# Editing an antibody Fv against a RelE/ParE family toxin

The target was a type II toxin-antitoxin system RelE/ParE family toxin from an unclassified Flavobacterium.

Target sequence: MRYKSFIENLAKEDLREAVKWYDLQQIGLGKKFLATVKKTINQLKSYPDIAQIRYYEVHTAVMEVYPYLIHYYVDPAIKTIIIIGILHTSRDTSIWDKRK

Starting Fv, numbered sequentially along each chain: VH: EVKLHQSGAELVNPGASVKISCKAPGYSIQRGVQEWVKQRPGHGLEWIGEILPLFGRINYNEKFKDKATFTADTSSNTAYMQLSSLTSDDSAVYYCAKLRMIYWGQGTTVTVSS VL: DIELTQSPSSMYASLGERVTITCKASQDVGDDLNWFQQKPGKSPKTLIYHADDRFDGVPSRFSGSGSGQDYSLIISSLEFEDMGIYYCLQNWQIPLTFGGGTKLELK

All structures and effects described here came from computation, and none was measured in an experiment.

## Light-chain contacts with F6, N9 and I78

Light N91->L, in CDR-L3, outperformed the starting design in silico and became the baseline. Both side chains rested against target F6, so the gain probably came from giving that aromatic ring a nonpolar neighbor in place of an amide.

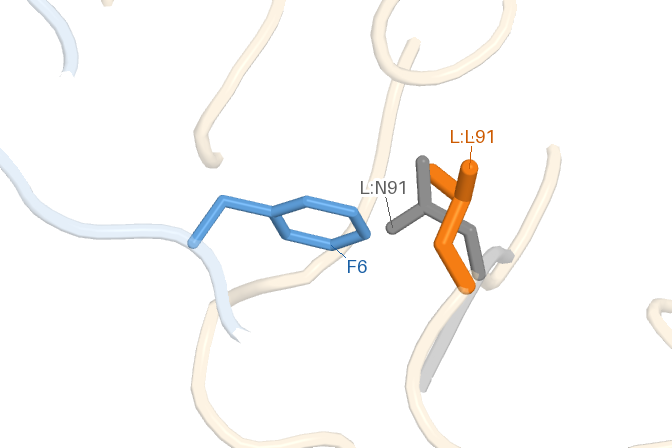
Light N91->L beside target F6, with the old side chain in gray, the new one in orange and target residues in blue. In every panel, a dashed line is a polar contact in that particular model; the text goes by what most predictions agree on, which may be fewer bonds.

Light Y49->V with light I94->N weakened predicted binding and was dropped. At framework position 49, valine still touched target I78 but lost the tyrosine's hydrogen bond to its backbone. In CDR-L3, asparagine kept the contact with target N9 and added a hydrogen bond. The lost backbone bond was a plausible cost, although the edits were not separated.

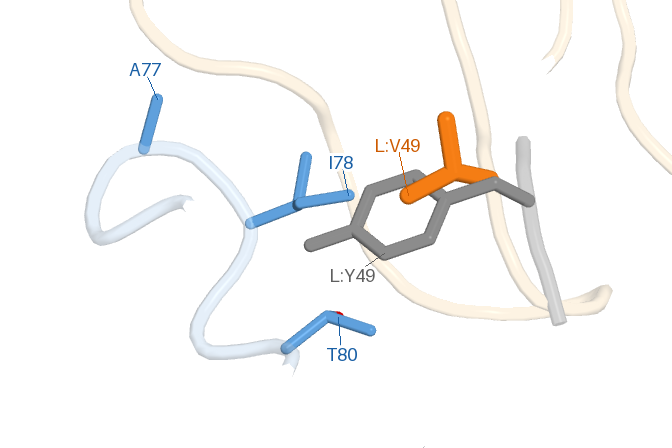
Light Y49->V with target A77, I78 and T80.

## CDR-H2 and the target's F6 and Y73 surfaces

Heavy L52->V was strongly disfavored by the calculation. The CDR-H2 leucine had nestled against target L10 and I84, and with valine the complex could not be modelled reliably. The shorter branch may have failed to reach these hydrophobic partners.

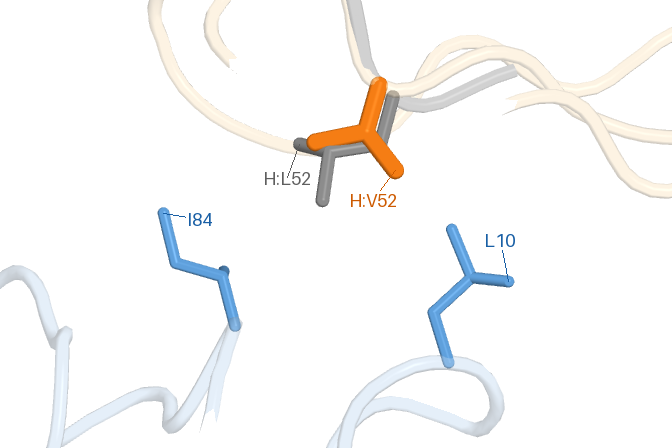
Heavy L52->V with target L10 and I84.

The variant combining heavy Y103->W and light H50->L fell far below the baseline in silico. The CDR-H3 tyrosine had only grazed target D75 and A77, and tryptophan made no consistent contact. In CDR-L2, leucine traded the histidine's contacts with target K4 and T80 for F6, while light D32 and L91 lost that ring. This disruption may have outweighed a new salt bridge from heavy R100 to target E8.

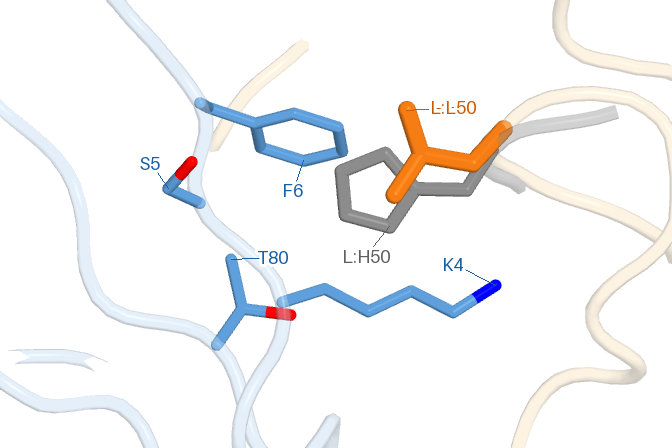
Light H50->L with target K4, S5, F6 and T80.

Heavy L52->W had a strongly negative predicted effect. As with valine, no dependable binding arrangement emerged to replace the leucine's fit against target L10 and I84. Since both a smaller and a larger hydrophobic residue fared badly, the site appeared to select for size and shape.

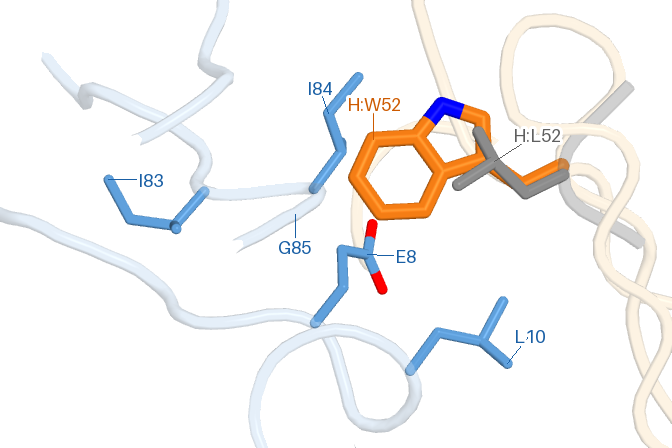
Heavy L52->W, laid onto the earlier design's pose, with target E8, L10 and I84.

With heavy G32->H and heavy I58->R together, predicted binding was stronger, and both were carried forward. In CDR-H1, glycine had scarcely reached target Y73 and I84, whereas histidine lay against Y73. Neighboring heavy R31 also gained a hydrogen bond to the target E57 backbone. Position 58, in CDR-H2, had no stable target contact before or after. The added ring contact was the more visible explanation, but neither edit was tested alone.

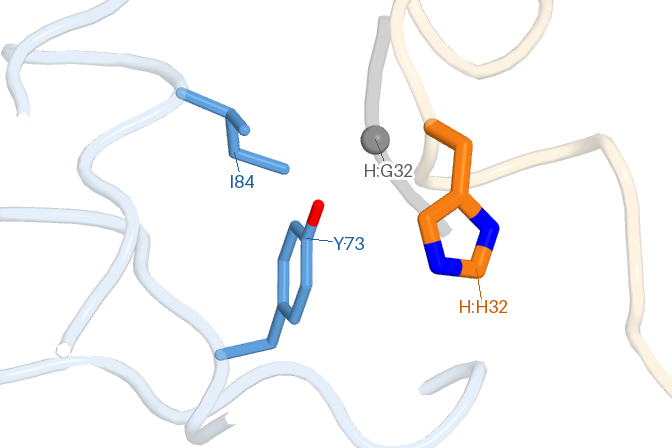
Heavy G32->H with target Y73 and I84.

Heavy R100->E, in CDR-H3, underperformed by a wide margin in silico. Glutamate kept the arginine's contact with target F6, hydrogen-bonded to the I7 backbone and formed a salt bridge with K12. However, the binder shifted: heavy Q30 left target Y56, and heavy R31 lost E57 and V58. The new interactions seemed to come at the expense of the CDR-H1 fit.

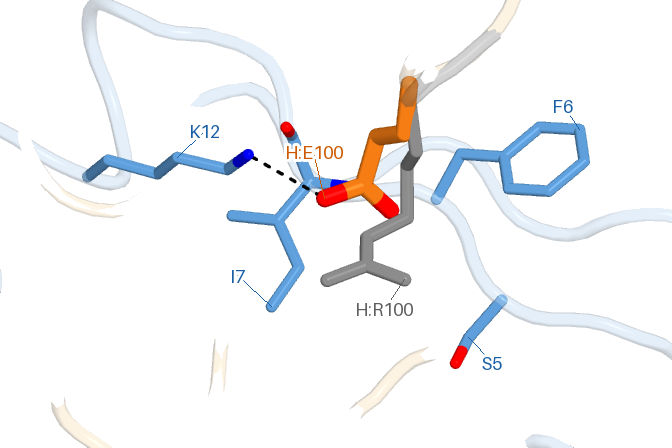
Heavy R100->E with target F6, I7 and K12, the old binder laid onto the new pose.

Heavy R31->I plus heavy N59->D left predicted binding about the same, and the baseline stayed. Isoleucine gave up the hydrogen bond to the target E57 backbone but kept V58 and Y73 and added Y56. In CDR-H2, aspartate replaced a marginal contact with a negative charge close to target E13, and heavy F55 lost target H71. Gains and losses may have cancelled.

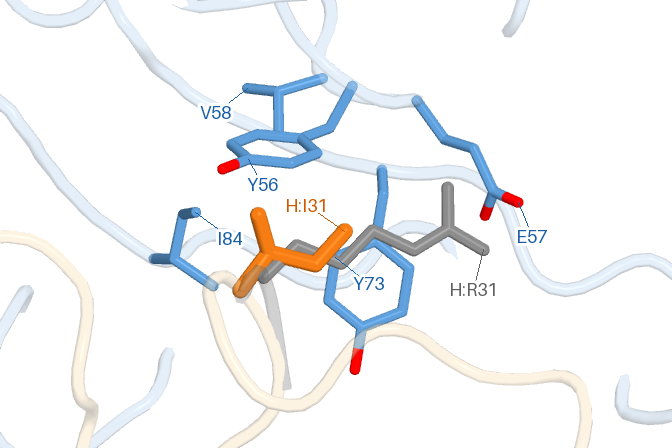
Heavy R31->I with target Y56, E57, V58 and Y73.

The calculation favored heavy Q34->I with heavy L99->N, and this variant became the baseline. Position 34, in CDR-H1, made no lasting target contact with either residue. In CDR-H3, leucine had leaned on target Y73, I78 and I82. Asparagine let go of I78 but hydrogen-bonded to Y73 and D75, and heavy Y103 also bonded to D75. An amide suited these hydroxyl and carboxylate partners, though isoleucine may have helped from within the Fv.

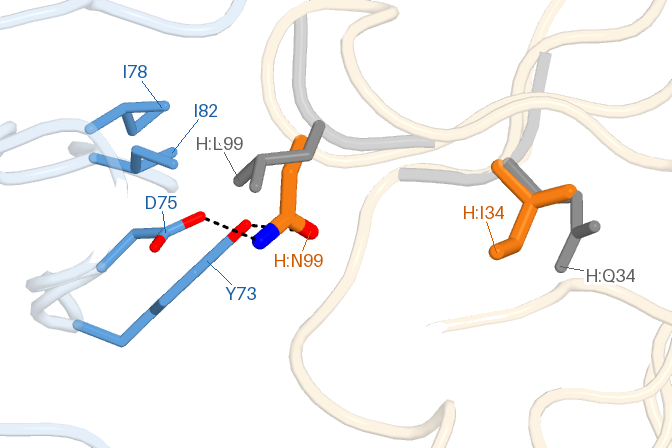
Heavy L99->N and Q34->I with target Y73, D75, I78 and I82.

Predicted binding was much weaker for heavy L54->F with light Y49->R. The CDR-H2 phenylalanine kept target Y55 and Y56 and added V58. Arginine stayed on target I78 but, like valine earlier, lost the backbone hydrogen bond. Heavy N99 also lost its packing with target Y73 and I82, and heavy Y103 its bond to D75. Either edit could have unsettled that region.

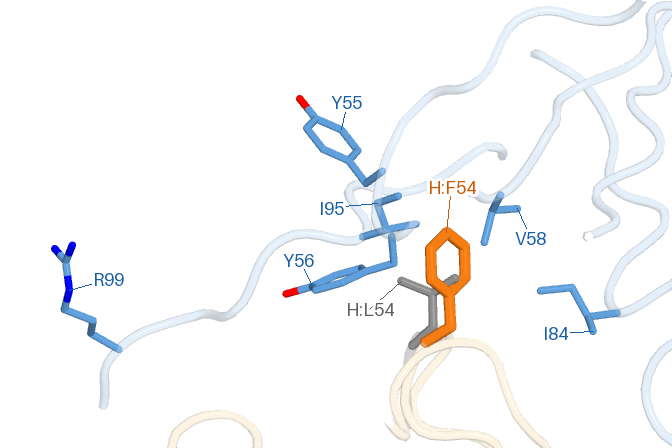
Heavy L54->F with target Y55, Y56 and V58.

## The K4 edge and the target's acidic helix

Light D52->N, in CDR-L2, was neutral in silico and was not kept. The aspartate's salt bridge with target K4 dwindled to a glancing contact. Light D53 also paired with that lysine in the baseline, which may have made the bridge dispensable.

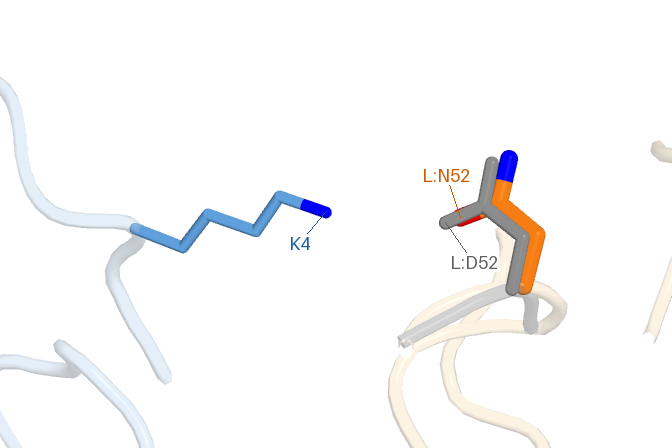
Light D52->N with target K4.

For light H50->T, the predicted effect was negligible, so histidine remained. Threonine held target K4 and lost T80, while light D32 gained a salt bridge with target K12 and light D53 settled against K4. Histidine was thus not essential, although this did not reveal which edit had hurt the earlier variant containing leucine here.

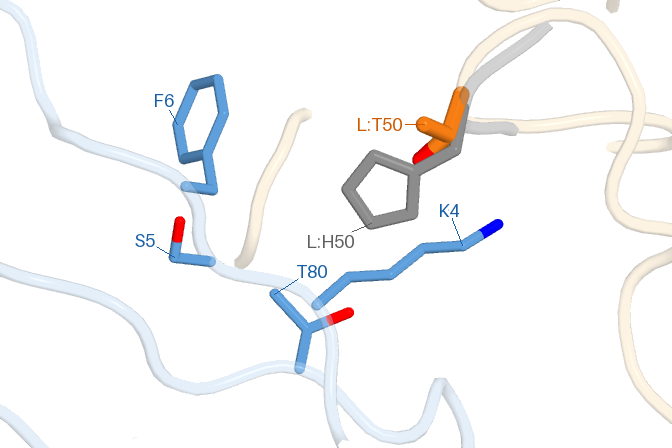
Light H50->T with target K4, F6 and T80.

Heavy R57->P with light D53->S underperformed the baseline in silico. The CDR-H2 arginine had formed salt bridges with target E13 and D14 and a hydrogen bond to the L10 backbone. Proline retained only the packing on L10. In CDR-L2, serine reduced a salt bridge with target K4 to a hydrogen bond. Both edits removed complementary charge, and either could have contributed.

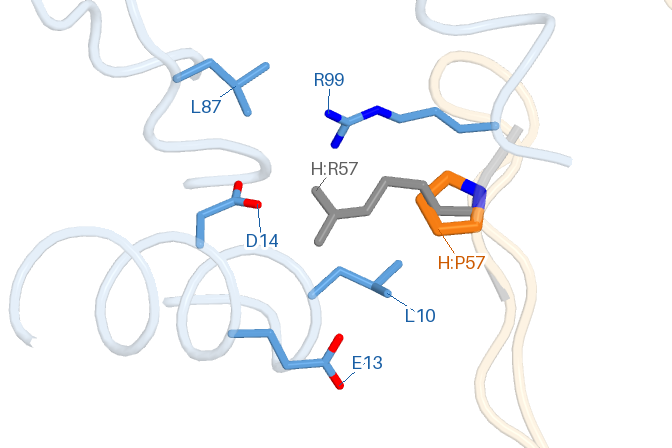
Heavy R57->P with target L10, E13 and D14.

## Around F6 and K12

Heavy R100->I had a positive predicted effect and entered the baseline. Where arginine had touched target F6, isoleucine contacted both F6 and I78. The variant came out ahead even though heavy N99 lost target I82 and heavy Y103 lost its bond to D75. Together with the glutamate result, this suggested that the site preferred a hydrophobic side chain to either charge.

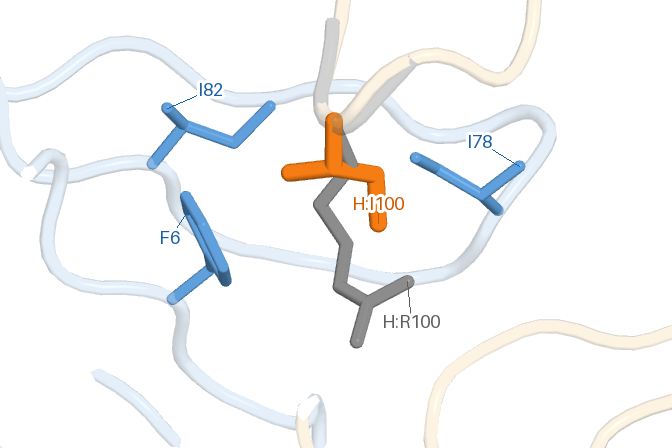
Heavy R100->I with target F6, I78 and I82.

The calculation was indifferent to light D32->E, in CDR-L1, and the edit was set aside. Glutamate stayed against target F6 and reached K12 for a salt bridge, while the heavy-chain contacts with I82 and D75 returned. These additions did not explain the flat result.

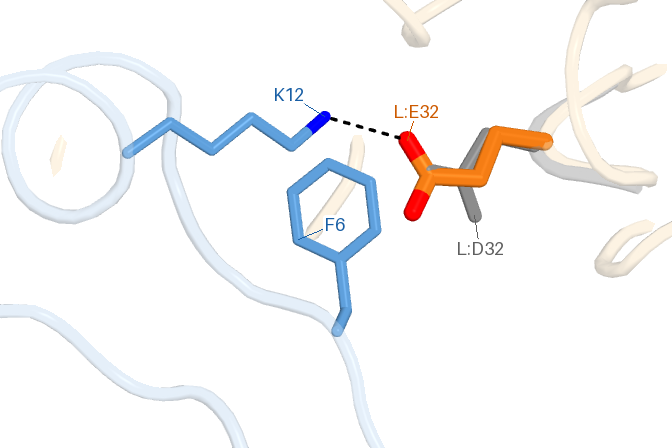
Light D32->E with target F6 and K12.

Light W92->E, in CDR-L3, barely changed predicted binding and was not adopted. Its backbone hydrogen bond to target K12 persisted, glutamate added a salt bridge to the same lysine, and heavy Y103 regained its bond to D75. Water may have competed well for these charges, leaving little net gain.

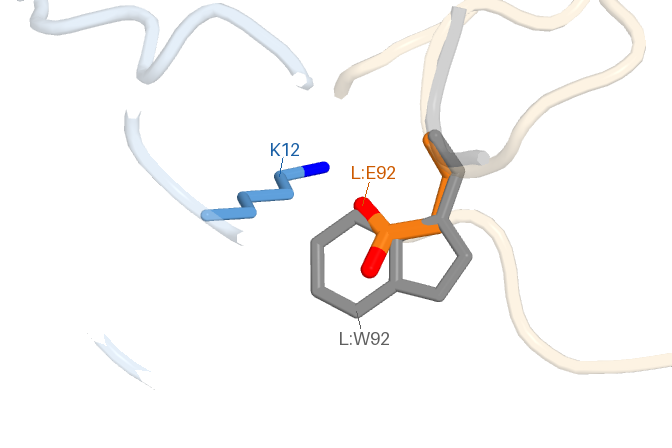
Light W92->E with target K12.

## What the target asks of a binder

The best design carried light N91->L and heavy G32->H, Q34->I, I58->R, L99->N and R100->I. It far outperformed the start in silico, with a confidently predicted interface.

Final Fv: VH: EVKLHQSGAELVNPGASVKISCKAPGYSIQRHVIEWVKQRPGHGLEWIGEILPLFGRRNYNEKFKDKATFTADTSSNTAYMQLSSLTSDDSAVYYCAKNIMIYWGQGTTVTVSS VL: DIELTQSPSSMYASLGERVTITCKASQDVGDDLNWFQQKPGKSPKTLIYHADDRFDGVPSRFSGSGSGQDYSLIISSLEFEDMGIYYCLQLWQIPLTFGGGTKLELK

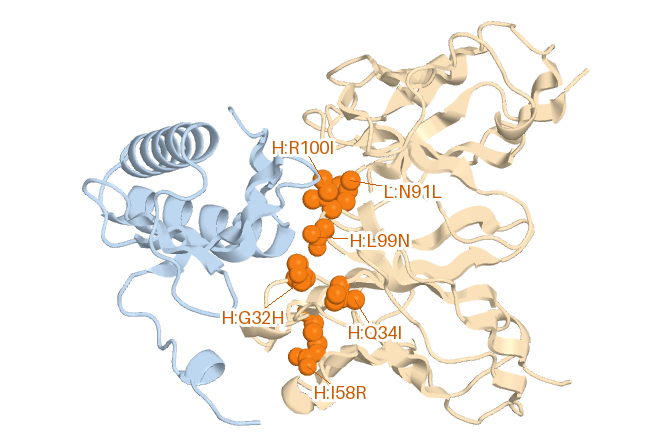
The whole final complex, with the target in pale blue, the binder in pale orange and side chains that differ from the start as orange spheres.

The predictions favored nonpolar side chains around target F6 and I78, supplied by light L91 and heavy I100. They also favored leucine at heavy 52, beside target L10. Next to it, heavy L54 and F55 covered a largely hydrophobic patch including target Y55, Y56, I84, L87 and W96.

With less certainty, because the edits came in pairs, they favored a ring at heavy 32 against target Y73 and an amide at heavy 99 bonding to Y73 and D75. The same caution applies to keeping heavy R57 opposite target E13 and D14, and light Y49 on the I78 backbone.

The calculations argued against valine or tryptophan at heavy 52 and against glutamate at heavy 100. Extra salt bridges to target K12 brought no predicted benefit. Overall, they favored well-fitted hydrophobic packing, supported by specific polar contacts, over added surface charge.